# Fitting a nanobody to a Streptosporangiaceae phosphohydrolase

This site poses a problem of mixed chemistry: its helices and loops place aromatic and aliphatic side chains among acidic ones, so a binder must cover greasy surface without stranding charges away from water. The target is an HD subdomain metal-dependent phosphohydrolase from Streptosporangiaceae, possibly one domain of the full protein.

Target sequence: MARAGSSDCSTIETSQDVPGRTLEVPQGPAFIVNRMGQAEWARELARTILEEPLPRRWAHSQGVAAKAESLVPILGEEADLLIAAAWLHDIGYAPDLVDTGFHPLDGARYLRDVVEADGRLCRLVAHHTCAVNEARNRDLFDALTSEFGQERPELVEALTYCDMTTGPDGVPLDVTERLAEIHSRYGPEHLVSRSITASTPYILSAVRTVQAALEQSQTA

Starting nanobody: QVQLQESGGGLVQAGGSLRLSCAASGIISDKDLLAWYRQTPGKQRERIAIIFGPEFAMYVDSVKGRFTISRDDAKNTMYLQMNSLIPEDTAVYYCNLAETKRGRHRPFWGRGTQVTVSS

Co-folded model of the target and the binder:
């Protein structure tokens, strides 16, 4: 086995703690400007970064954020953080933010170093949609995991659900249609397609888990 | 390399107003994050206002409603309008520009300007 740590994204049972690799981002007043409005400033930041250079990614981010808003019934106070992460998850694609070419890492580093955003937000963006599997295929696993820890499994699953049930133009899609769209766009031999293939068991499990929680909240 | 220079600080009576200016040596992009910080002796530097793009601003609660951050792209200058000043606003004020190009972020700081609010 070439790399450890993929187990958190390969199966649902791998949400156990990963020893010795987490780098805590300091938290304090400088990282939280407005507790009631983290989602609001995240939207405006995402618009500033994405709307002009990448209008399709901007549309996608709007759709992912809208899906995140539908999870308020199951996330309560955590929903604001999820919605902020949904707005910001793809900012690393923006030309001015590209450094490694790996958008989860590039976006999270911008949030940490430039925005001085909440550490939990940075971790969600860094690891969105099984980023560790793509990181391995890019030789960036050590960089990603040494700089950013995993967030709570419920939030990581929720963000995966939102991203993987939203199409590239921001329109809701079934997860199987979304997976097919990604493979069609990149082709089966592209590193992104191989990474998504490795992540598919986790993605399907996360989507089922969130859907079940939503159904349960509506019958309770 | 961008150089930043604050001006407009000084001594002011409680209830008064000041306008701080921060001149940049280069062009300010709407993708640059612009901020004002302040620092009192013995405390950590506090970010009190930020502006994203041309119009979106955020403030900490202690200055919201009294302070306004703005930018003038034609002059490569940002401002902090400070109204209804209280002695607790006494600090060194710093402007900050976070430039992000080609995936690299480069923070630039001014040298600071003293604001003293007397009772």
């Amino acid at each position: 086995m070439a790399r450890a740590g993929s187990s958190d994204c390969s199966t649902i049972e791998t949400s156990q703690d990963v020893p010795g690799r987490t780098l805590e981002v300091p938290q304090g007043p400088a990282f939280i400007v407005n507790r009631m409005g983290q989602a609001e400033w995240a939207r405006e930041l995402a618009r500033t970064i994405l709307e002009e250079p990448l209008p399709r990614r901007w549309a996608h981010s709007q759709g992912v954020a809208a899906k995140a808003e539908s999870l308020v019934p199951i996330l309560g106070e955590e929903a604001d953080l999820l919605i902020a992460a949904a707005w910001l998850h793809d900012i690393g694609y923006a030309p001015d933010l590209v450094d490694t070419g790996f958008h989860p890492l590039d976006g999270a580093r911008y949030l940490r170093d430039v925005v001085e955003a909440d550490g939990r937000l940075c971790r969600l963006v860094a690891h969105h949609t099984c980023a560790v599997n793509e990181a391995r295929n890019r030789d960036l696993f050590d960089a990603l995991t040494s700089e950013f820890g995993q967030e709570r499994p419920e939030l990581v699953e929720a963000l995966t659900y939102c991203d993987m049930t939203t199409g590239p133009d921001g329109v809701p899609l079934d997860v199987t249609e979304r997976l097919a769209e990604i493979h069609s766009r990149y082709g089966p031999e592209h590193l992104v397609s191989r990474s998504i293939t490795a992540s598919t068991p986790y993605i399907l499990s996360a989507v089922r888990t969130v859907q079940a929680a939503l159904e349960q909240s509506q019958t309770a | 390399q961008v150089q930043l220079q604050e001006s407009g600080g000084g001594l002011v009576q409680a209830g008064g107003s000041l306008r701080l200016s921060c001149a940049a040596s280069g062009i300010i992009s709407d993708k640059d994050l612009l901020a004002w910080y302040r620092q009192t002796p013995g405390k950590q530097r506090e970010r009190i206002a930020i502006i994203f793009g041309p119009e979106f601003a955020m403030y900490v609660d202690s200055v919201k409603g009294r302070f306004t951050i703005s930018r003038d792209d034609a002059k490569n200058t940002m401002y902090l309008q400070m109204n209804s000043l209280i002695p607790e606003d006494t600090a060194v004020y710093y402007c900050n520009l976070a430039e992000t190009k080609r995936g690299r972020h480069r923070p630039f700081w001014g040298r600071g300007t003293q604001v003293t609010v007397s009772s």

The structures and binding effects below, however plausible, were computed and not measured. Numbering is sequential along each chain rather than by an antibody scheme. Every substitution is in the binder, and each candidate was compared with its parent, the best design up to that point.

## 1. Lys31Asn + Phe56Ile

Lys31 in CDR1 formed a salt bridge with target Glu52 and lay against Pro53 and Asp96. Phe56 in CDR2 rested on target Trp41 and Glu44. In summary, predicted binding went sharply downward. The candidate could not be placed reliably on the target; losing either the charge or the flat ring may have been responsible.

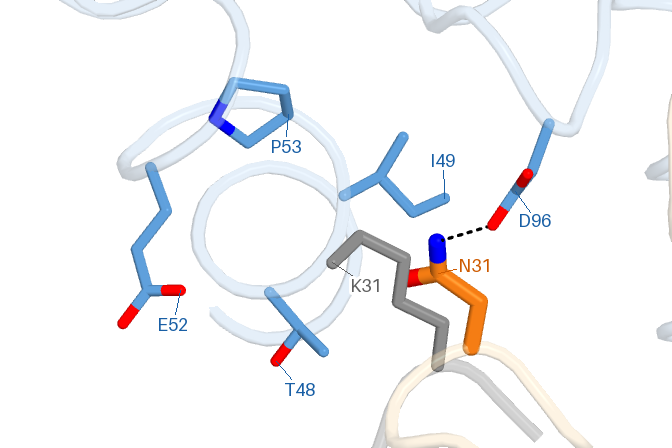
Lys31Asn near target Glu52, Pro53 and Asp96, with the old side chain gray, the new one orange and target residues blue. Each close-up shows one of several predicted models, with close polar atoms joined by dashes; a bond that most other predictions lack is treated as absent in the text.

## 2. Phe56Asn + Lys101Arg

Phe56 covered target Trp41 and Glu44, while Lys101 in CDR3 only grazed target Asp96. Here the substitutions lowered predicted binding, and no dependable pose emerged. Arginine preserves lysine's charge, so the likelier cost was a small polar amide facing the tryptophan.

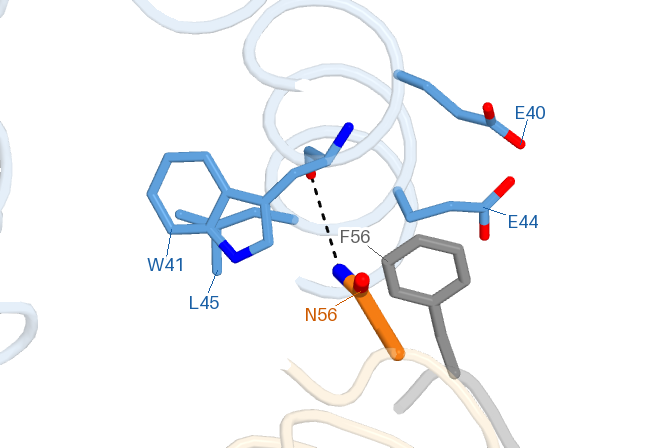
Phe56Asn beside target Glu40, Trp41, Glu44 and Leu45.

## 3. Gly53Phe + Gly103Asp

Gly53 in CDR2 just reached target Thr48, and Gly103 in CDR3 hydrogen-bonded backbone to backbone with target Asp96 and Val98. For predicted binding, the pair was strongly detrimental. The pose became uncertain. Aspartate may have been repelled by the acidic target loop, or phenylalanine may have lacked room.

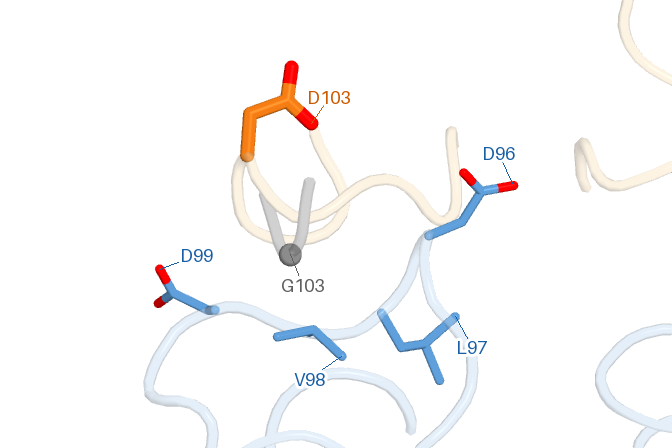
Gly103Asp, laid onto the parent's pose, beside target Asp96, Leu97, Val98 and Asp99.

## 4. Lys31Tyr + Gly53Ile + Met58Glu

Lys31 paired with target Glu52, Gly53 skimmed target Thr48, and Met58 in CDR2 lay on target Val33 and Trp41. This variant's predicted affinity was far lower than the parent's. With no trustworthy complex the cause stayed open, though a carboxylate would be expected to suit methionine's nonpolar surroundings poorly.

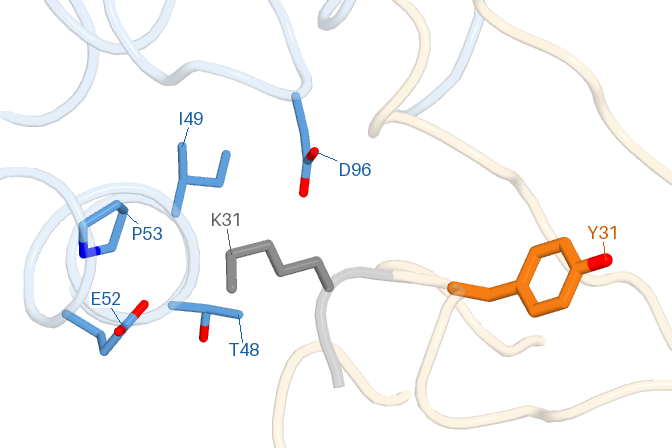
Lys31Tyr, laid onto the parent's pose, near target Glu52, Pro53 and Asp96.

## 5. Met58Trp + Lys101Asn + Arg102His

Met58 contacted target Val33 and Trp41. In CDR3, Lys101 brushed target Asp96, and Arg102 bonded to it through the backbone. Bearing these substitutions, the binder was predicted to bind much less strongly. Its placement was unresolved. Tryptophan may have crowded the patch, and positive charge was also removed near an acidic loop.

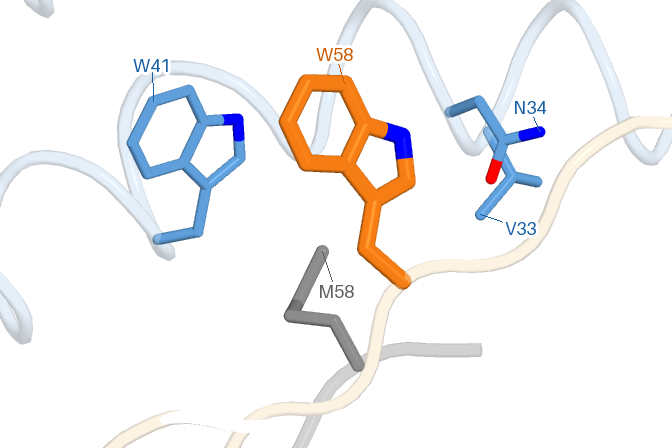
Met58Trp beside target Val33, Asn34 and Trp41.

## 6. Lys31Phe + Tyr59Arg

Lys31 reached target Glu52, Pro53 and Asp96, whereas Tyr59 in CDR2 had only marginal contact with target Val33. Considered together, the substitutions worsened predicted binding greatly. No convincing pose remained. A rigid nonpolar ring among carboxylates seems the likelier problem, although Tyr59Arg could have contributed.

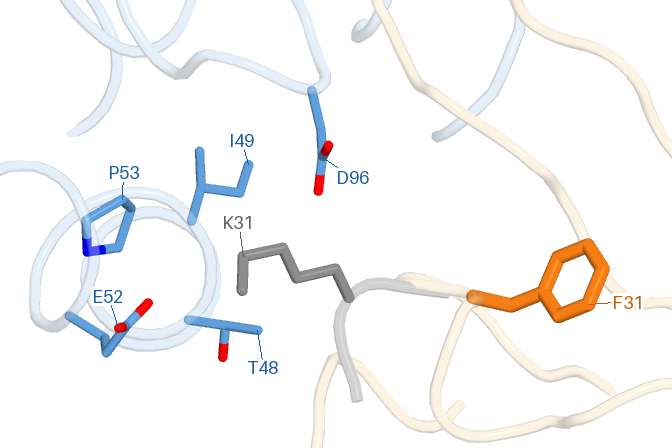
Lys31Phe, laid onto the parent's pose, near target Glu52, Pro53 and Asp96.

## 7. Asp30Asn + Leu33Gln + His105Phe

Asp30 in CDR1 grazed target Thr48. Leu33 in CDR1 and His105 in CDR3 both leaned on target Val114. The predicted direction of binding was steeply downward, and the complex was poorly defined. Both partners of that valine had changed, one becoming polar and the other larger, which may have spoiled the fit.

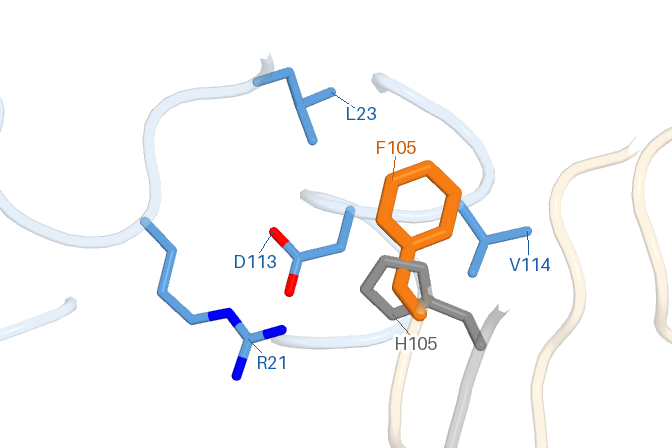
His105Phe near target Arg21, Leu23, Asp113 and Val114.

## 8. Thr100Met + Gly103Met

Thr100 in CDR3 sat against target Leu97 and Tyr110, and Gly103 bonded to the backbone of target Asp96 and Val98. Here the substitutions kept predicted binding about steady, and the parent was retained.

The pose shifted. Both methionines reached target Ile49, Met103 also covered target Asp96, Leu97 and Tyr110, and binder Arg104 gained a salt bridge with target Asp99. However, the backbone bonds from binder positions 102 and 103 disappeared, as did Phe56's contact with target Trp41 and His105's with target Val114. The gains apparently only offset the losses.

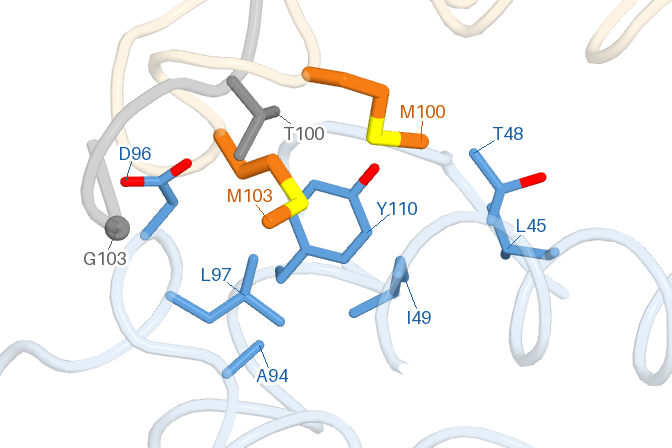
Thr100Met + Gly103Met, with the old binder laid onto the new pose, near target Ile49, Asp96, Leu97 and Tyr110.

## 9. Asp30His + Ala57Gly

Asp30 lay at the edge of target Thr48, and Ala57 in CDR2 had no consistent target contact. For predicted binding, the pair was beneficial, and this candidate became the parent.

His30 lightly touched target Thr48 and Glu52, Gly57 stayed clear of the target, and binder Lys31 now formed a salt bridge with target Asp96. Removing a negative charge near Glu52 plausibly helped, though added flexibility at position 57 could also have mattered.

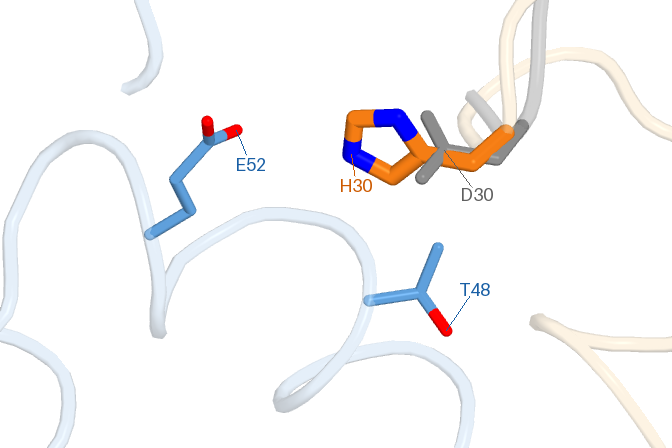
Asp30His beside target Thr48 and Glu52.

## 10. His30Phe + Lys31Phe

His30 skimmed target Thr48 and Glu52, while Lys31 touched target Pro53 and paired with Asp96. This variant's computed affinity was much lower than its parent's. It had no reliable pose. As in candidate 6, phenylalanine at position 31 offered the nearby acids neither a countercharge nor a hydrogen bond.

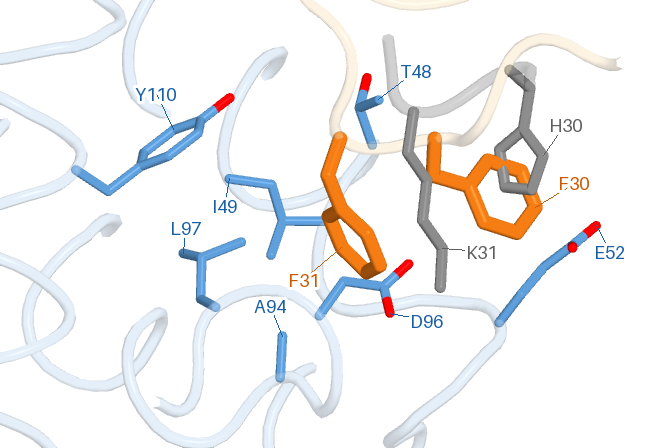
His30Phe + Lys31Phe near target Thr48, Glu52, Asp96 and Leu97.

## 11. Lys31Thr + Met58Leu + Arg106Tyr

Lys31 contacted target Pro53 and Asp96, Met58 rested on target Trp41, and Arg106 in CDR3 made no lasting contact. Bearing these substitutions, the binder was predicted to bind more strongly, and all were carried forward.

Thr31 hydrogen-bonded to target Asp96, nestled against it and Leu97, and made a backbone hydrogen bond to target Tyr110. Leu58 spanned target Val33 and Trp41. Tyr106 remained off the interface, and binder Leu33 lost contact with target Val115. The salt bridge was therefore dispensable in this combination, perhaps because threonine supplies both a hydroxyl and a methyl in little space.

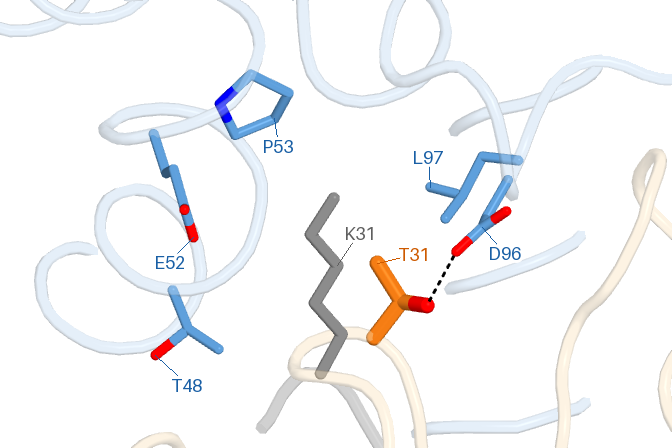
Lys31Thr near target Thr48, Asp96 and Leu97.

## 12. Thr31Met + Gly103Ser

Thr31 engaged target Asp96, Leu97 and Tyr110, and Gly103 held the backbone of target Asp96 and Val98. Taken together, these substitutions worsened predicted binding severely.

Met31 lay on target Ile49 instead, Ser103 made no stable contact, and binder Arg102 lost its backbone bond to target Asp96. New contacts elsewhere, including binder Phe56 with target Met36, evidently did not make up for releasing the Asp96 region.

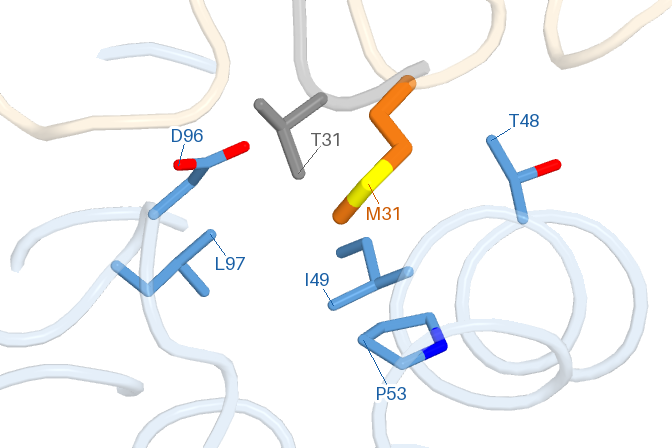
Thr31Met near target Thr48, Ile49, Asp96 and Leu97.

## 13. Arg102Ser + Arg104Lys

Arg102 bonded to target Asp96 through the backbone, and Arg104 in CDR3 only brushed target Asp99. In summary, predicted binding moved upward, making this the new parent.

Ser102 kept the backbone bond, which thus did not require arginine, and Lys104 formed a salt bridge with target Asp99. That pairing is the most evident explanation, although the substitutions were not tested separately.

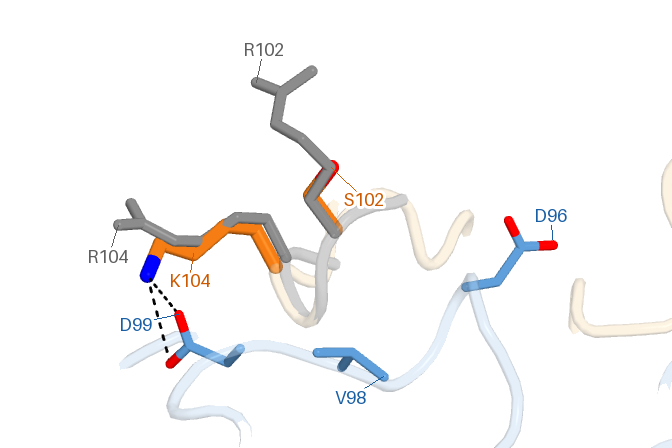
Arg102Ser + Arg104Lys beside target Asp96, Val98 and Asp99.

## 14. Phe52Thr + Phe56Trp + Ser102Leu

Phe52 in CDR2 covered target Trp41 and Leu45, Phe56 covered target Glu40, Trp41 and Glu44, and Ser102 bonded to the backbone of target Asp96. Here the substitutions lowered predicted binding drastically, leaving no credible pose. Shrinking one ring while enlarging the other probably disrupted packing around Trp41, though Leu102 may have added to the loss.

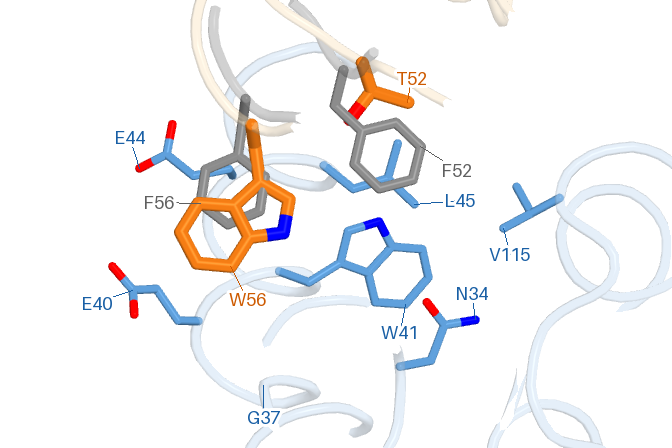
Phe52Thr + Phe56Trp near target Glu40, Trp41, Glu44 and Leu45.

## 15. Ile50Tyr + Phe56Trp

Ile50 in CDR2 touched target Ile32, and Phe56 lay across target Glu40, Trp41 and Glu44. For modelled binding, the pair was highly detrimental.

Tyr50 met target Phe31 instead. Trp56 reached target Met36 and hydrogen-bonded to Glu44, but no longer touched Trp41 or Glu40. Binder Ser29 also gained a hydrogen bond to target Asp96. The larger rings may have displaced CDR2, at a cost the new bonds could not repay.

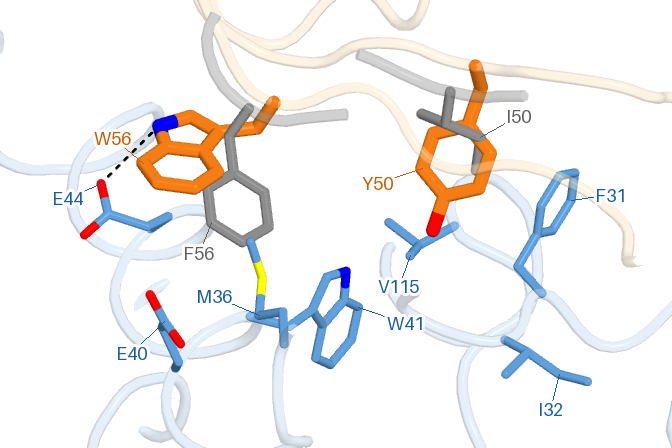
Ile50Tyr + Phe56Trp near target Phe31, Ile32, Met36, Trp41 and Glu44.

## 16. Pro54Asp + Glu99Arg

Pro54 in CDR2 grazed target Arg47, and binder Glu99 in CDR3 had no persistent contact. This variant's predicted affinity was higher than the parent's, so both substitutions were kept.

Neither new residue contacted the target consistently. Binder Phe52 gained target Val115, while Thr31 lost its hydrogen bond to target Asp96 and His105 its contact with target Tyr110. These contacts do not explain the gain; loop shape or longer-range electrostatics might.

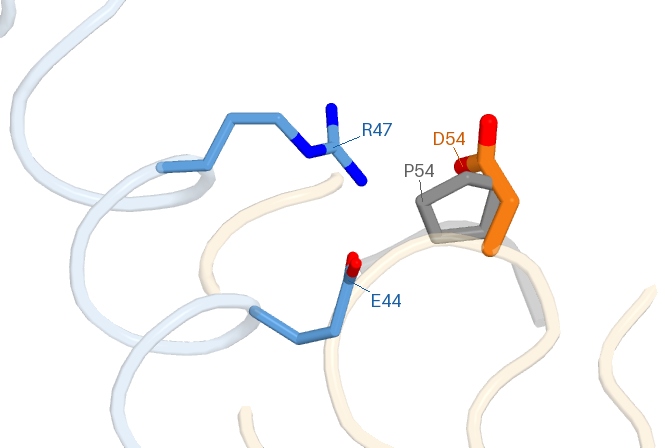
Pro54Asp near target Glu44 and Arg47.

## 17. Phe56Leu + Gly103Val

Phe56 rested on target Glu40, Trp41 and Glu44, and Gly103 paired with the backbone of target Asp96 and Val98. Bearing these substitutions, the binder was expected to bind far less strongly. Its pose could not be established. Leucine lacks a flat aromatic face, and branched valine may have obstructed the close backbone approach.

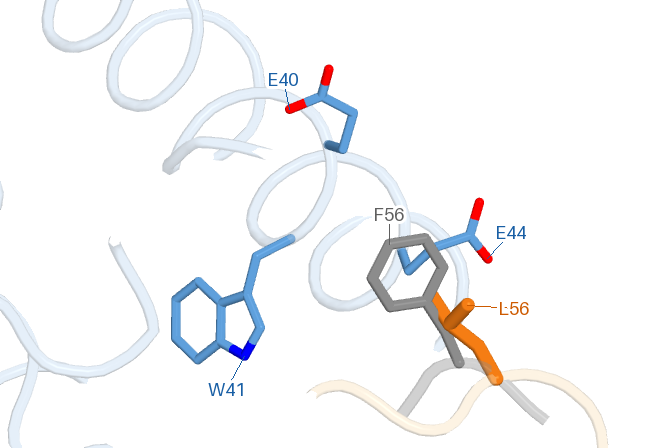
Phe56Leu beside target Glu40, Trp41 and Glu44.

## The resulting design

Candidate 16 was the best overall, with a confidently modelled interface and predicted binding far better than the start. It carried Asp30His + Lys31Thr + Pro54Asp + Ala57Gly + Met58Leu + Glu99Arg + Arg102Ser + Arg104Lys + Arg106Tyr.

Final nanobody: QVQLQESGGGLVQAGGSLRLSCAASGIISHTDLLAWYRQTPGKQRERIAIIFGDEFGLYVDSVKGRFTISRDDAKNTMYLQMNSLIPEDTAVYYCNLARTKSGKHYPFWGRGTQVTVSS

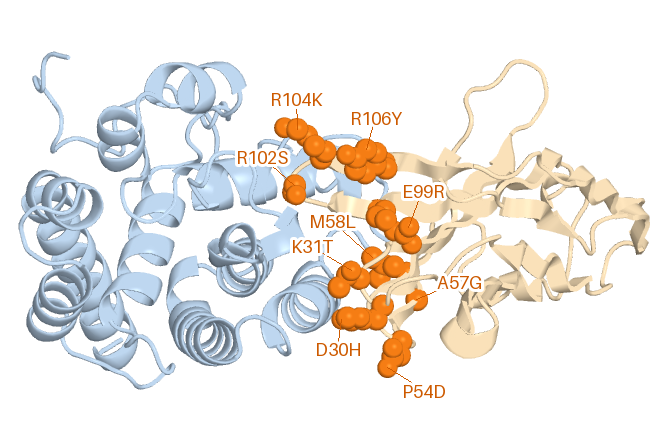
The final complex, with the target pale blue, the binder pale orange and side chains that differ from the start as orange spheres.

## What this target wants

Because substitutions always came in groups, preferences at single positions remain inferences. The predictions favored hydrophobic cover for target Trp41, supplied by binder Phe52, Phe56 and Leu58, with Ile50 on nearby target Phe31. Every candidate replacing Phe56 fared worse. Target Val114 and Val115 were met by binder Leu33, assisted by His105 on the former and by Phe52 and a hydrogen bond from framework Arg47 to the backbone of the latter.

Along target Asp96 to Asp99, the predictions favored backbone pairing through binder Ser102 and Gly103, lysine at 104 for the salt bridge, and Thr100 against target Leu97 and Tyr110. At binder position 31 they favored compact threonine, which finally rested on target Thr48, with histidine rather than aspartate at 30.

They argued against aromatics at binder position 31, charge or extra bulk at 58, and larger residues at 53. Above all, they discouraged replacing Phe56 or adding a side chain at 103, which at best broke even in a shifted pose.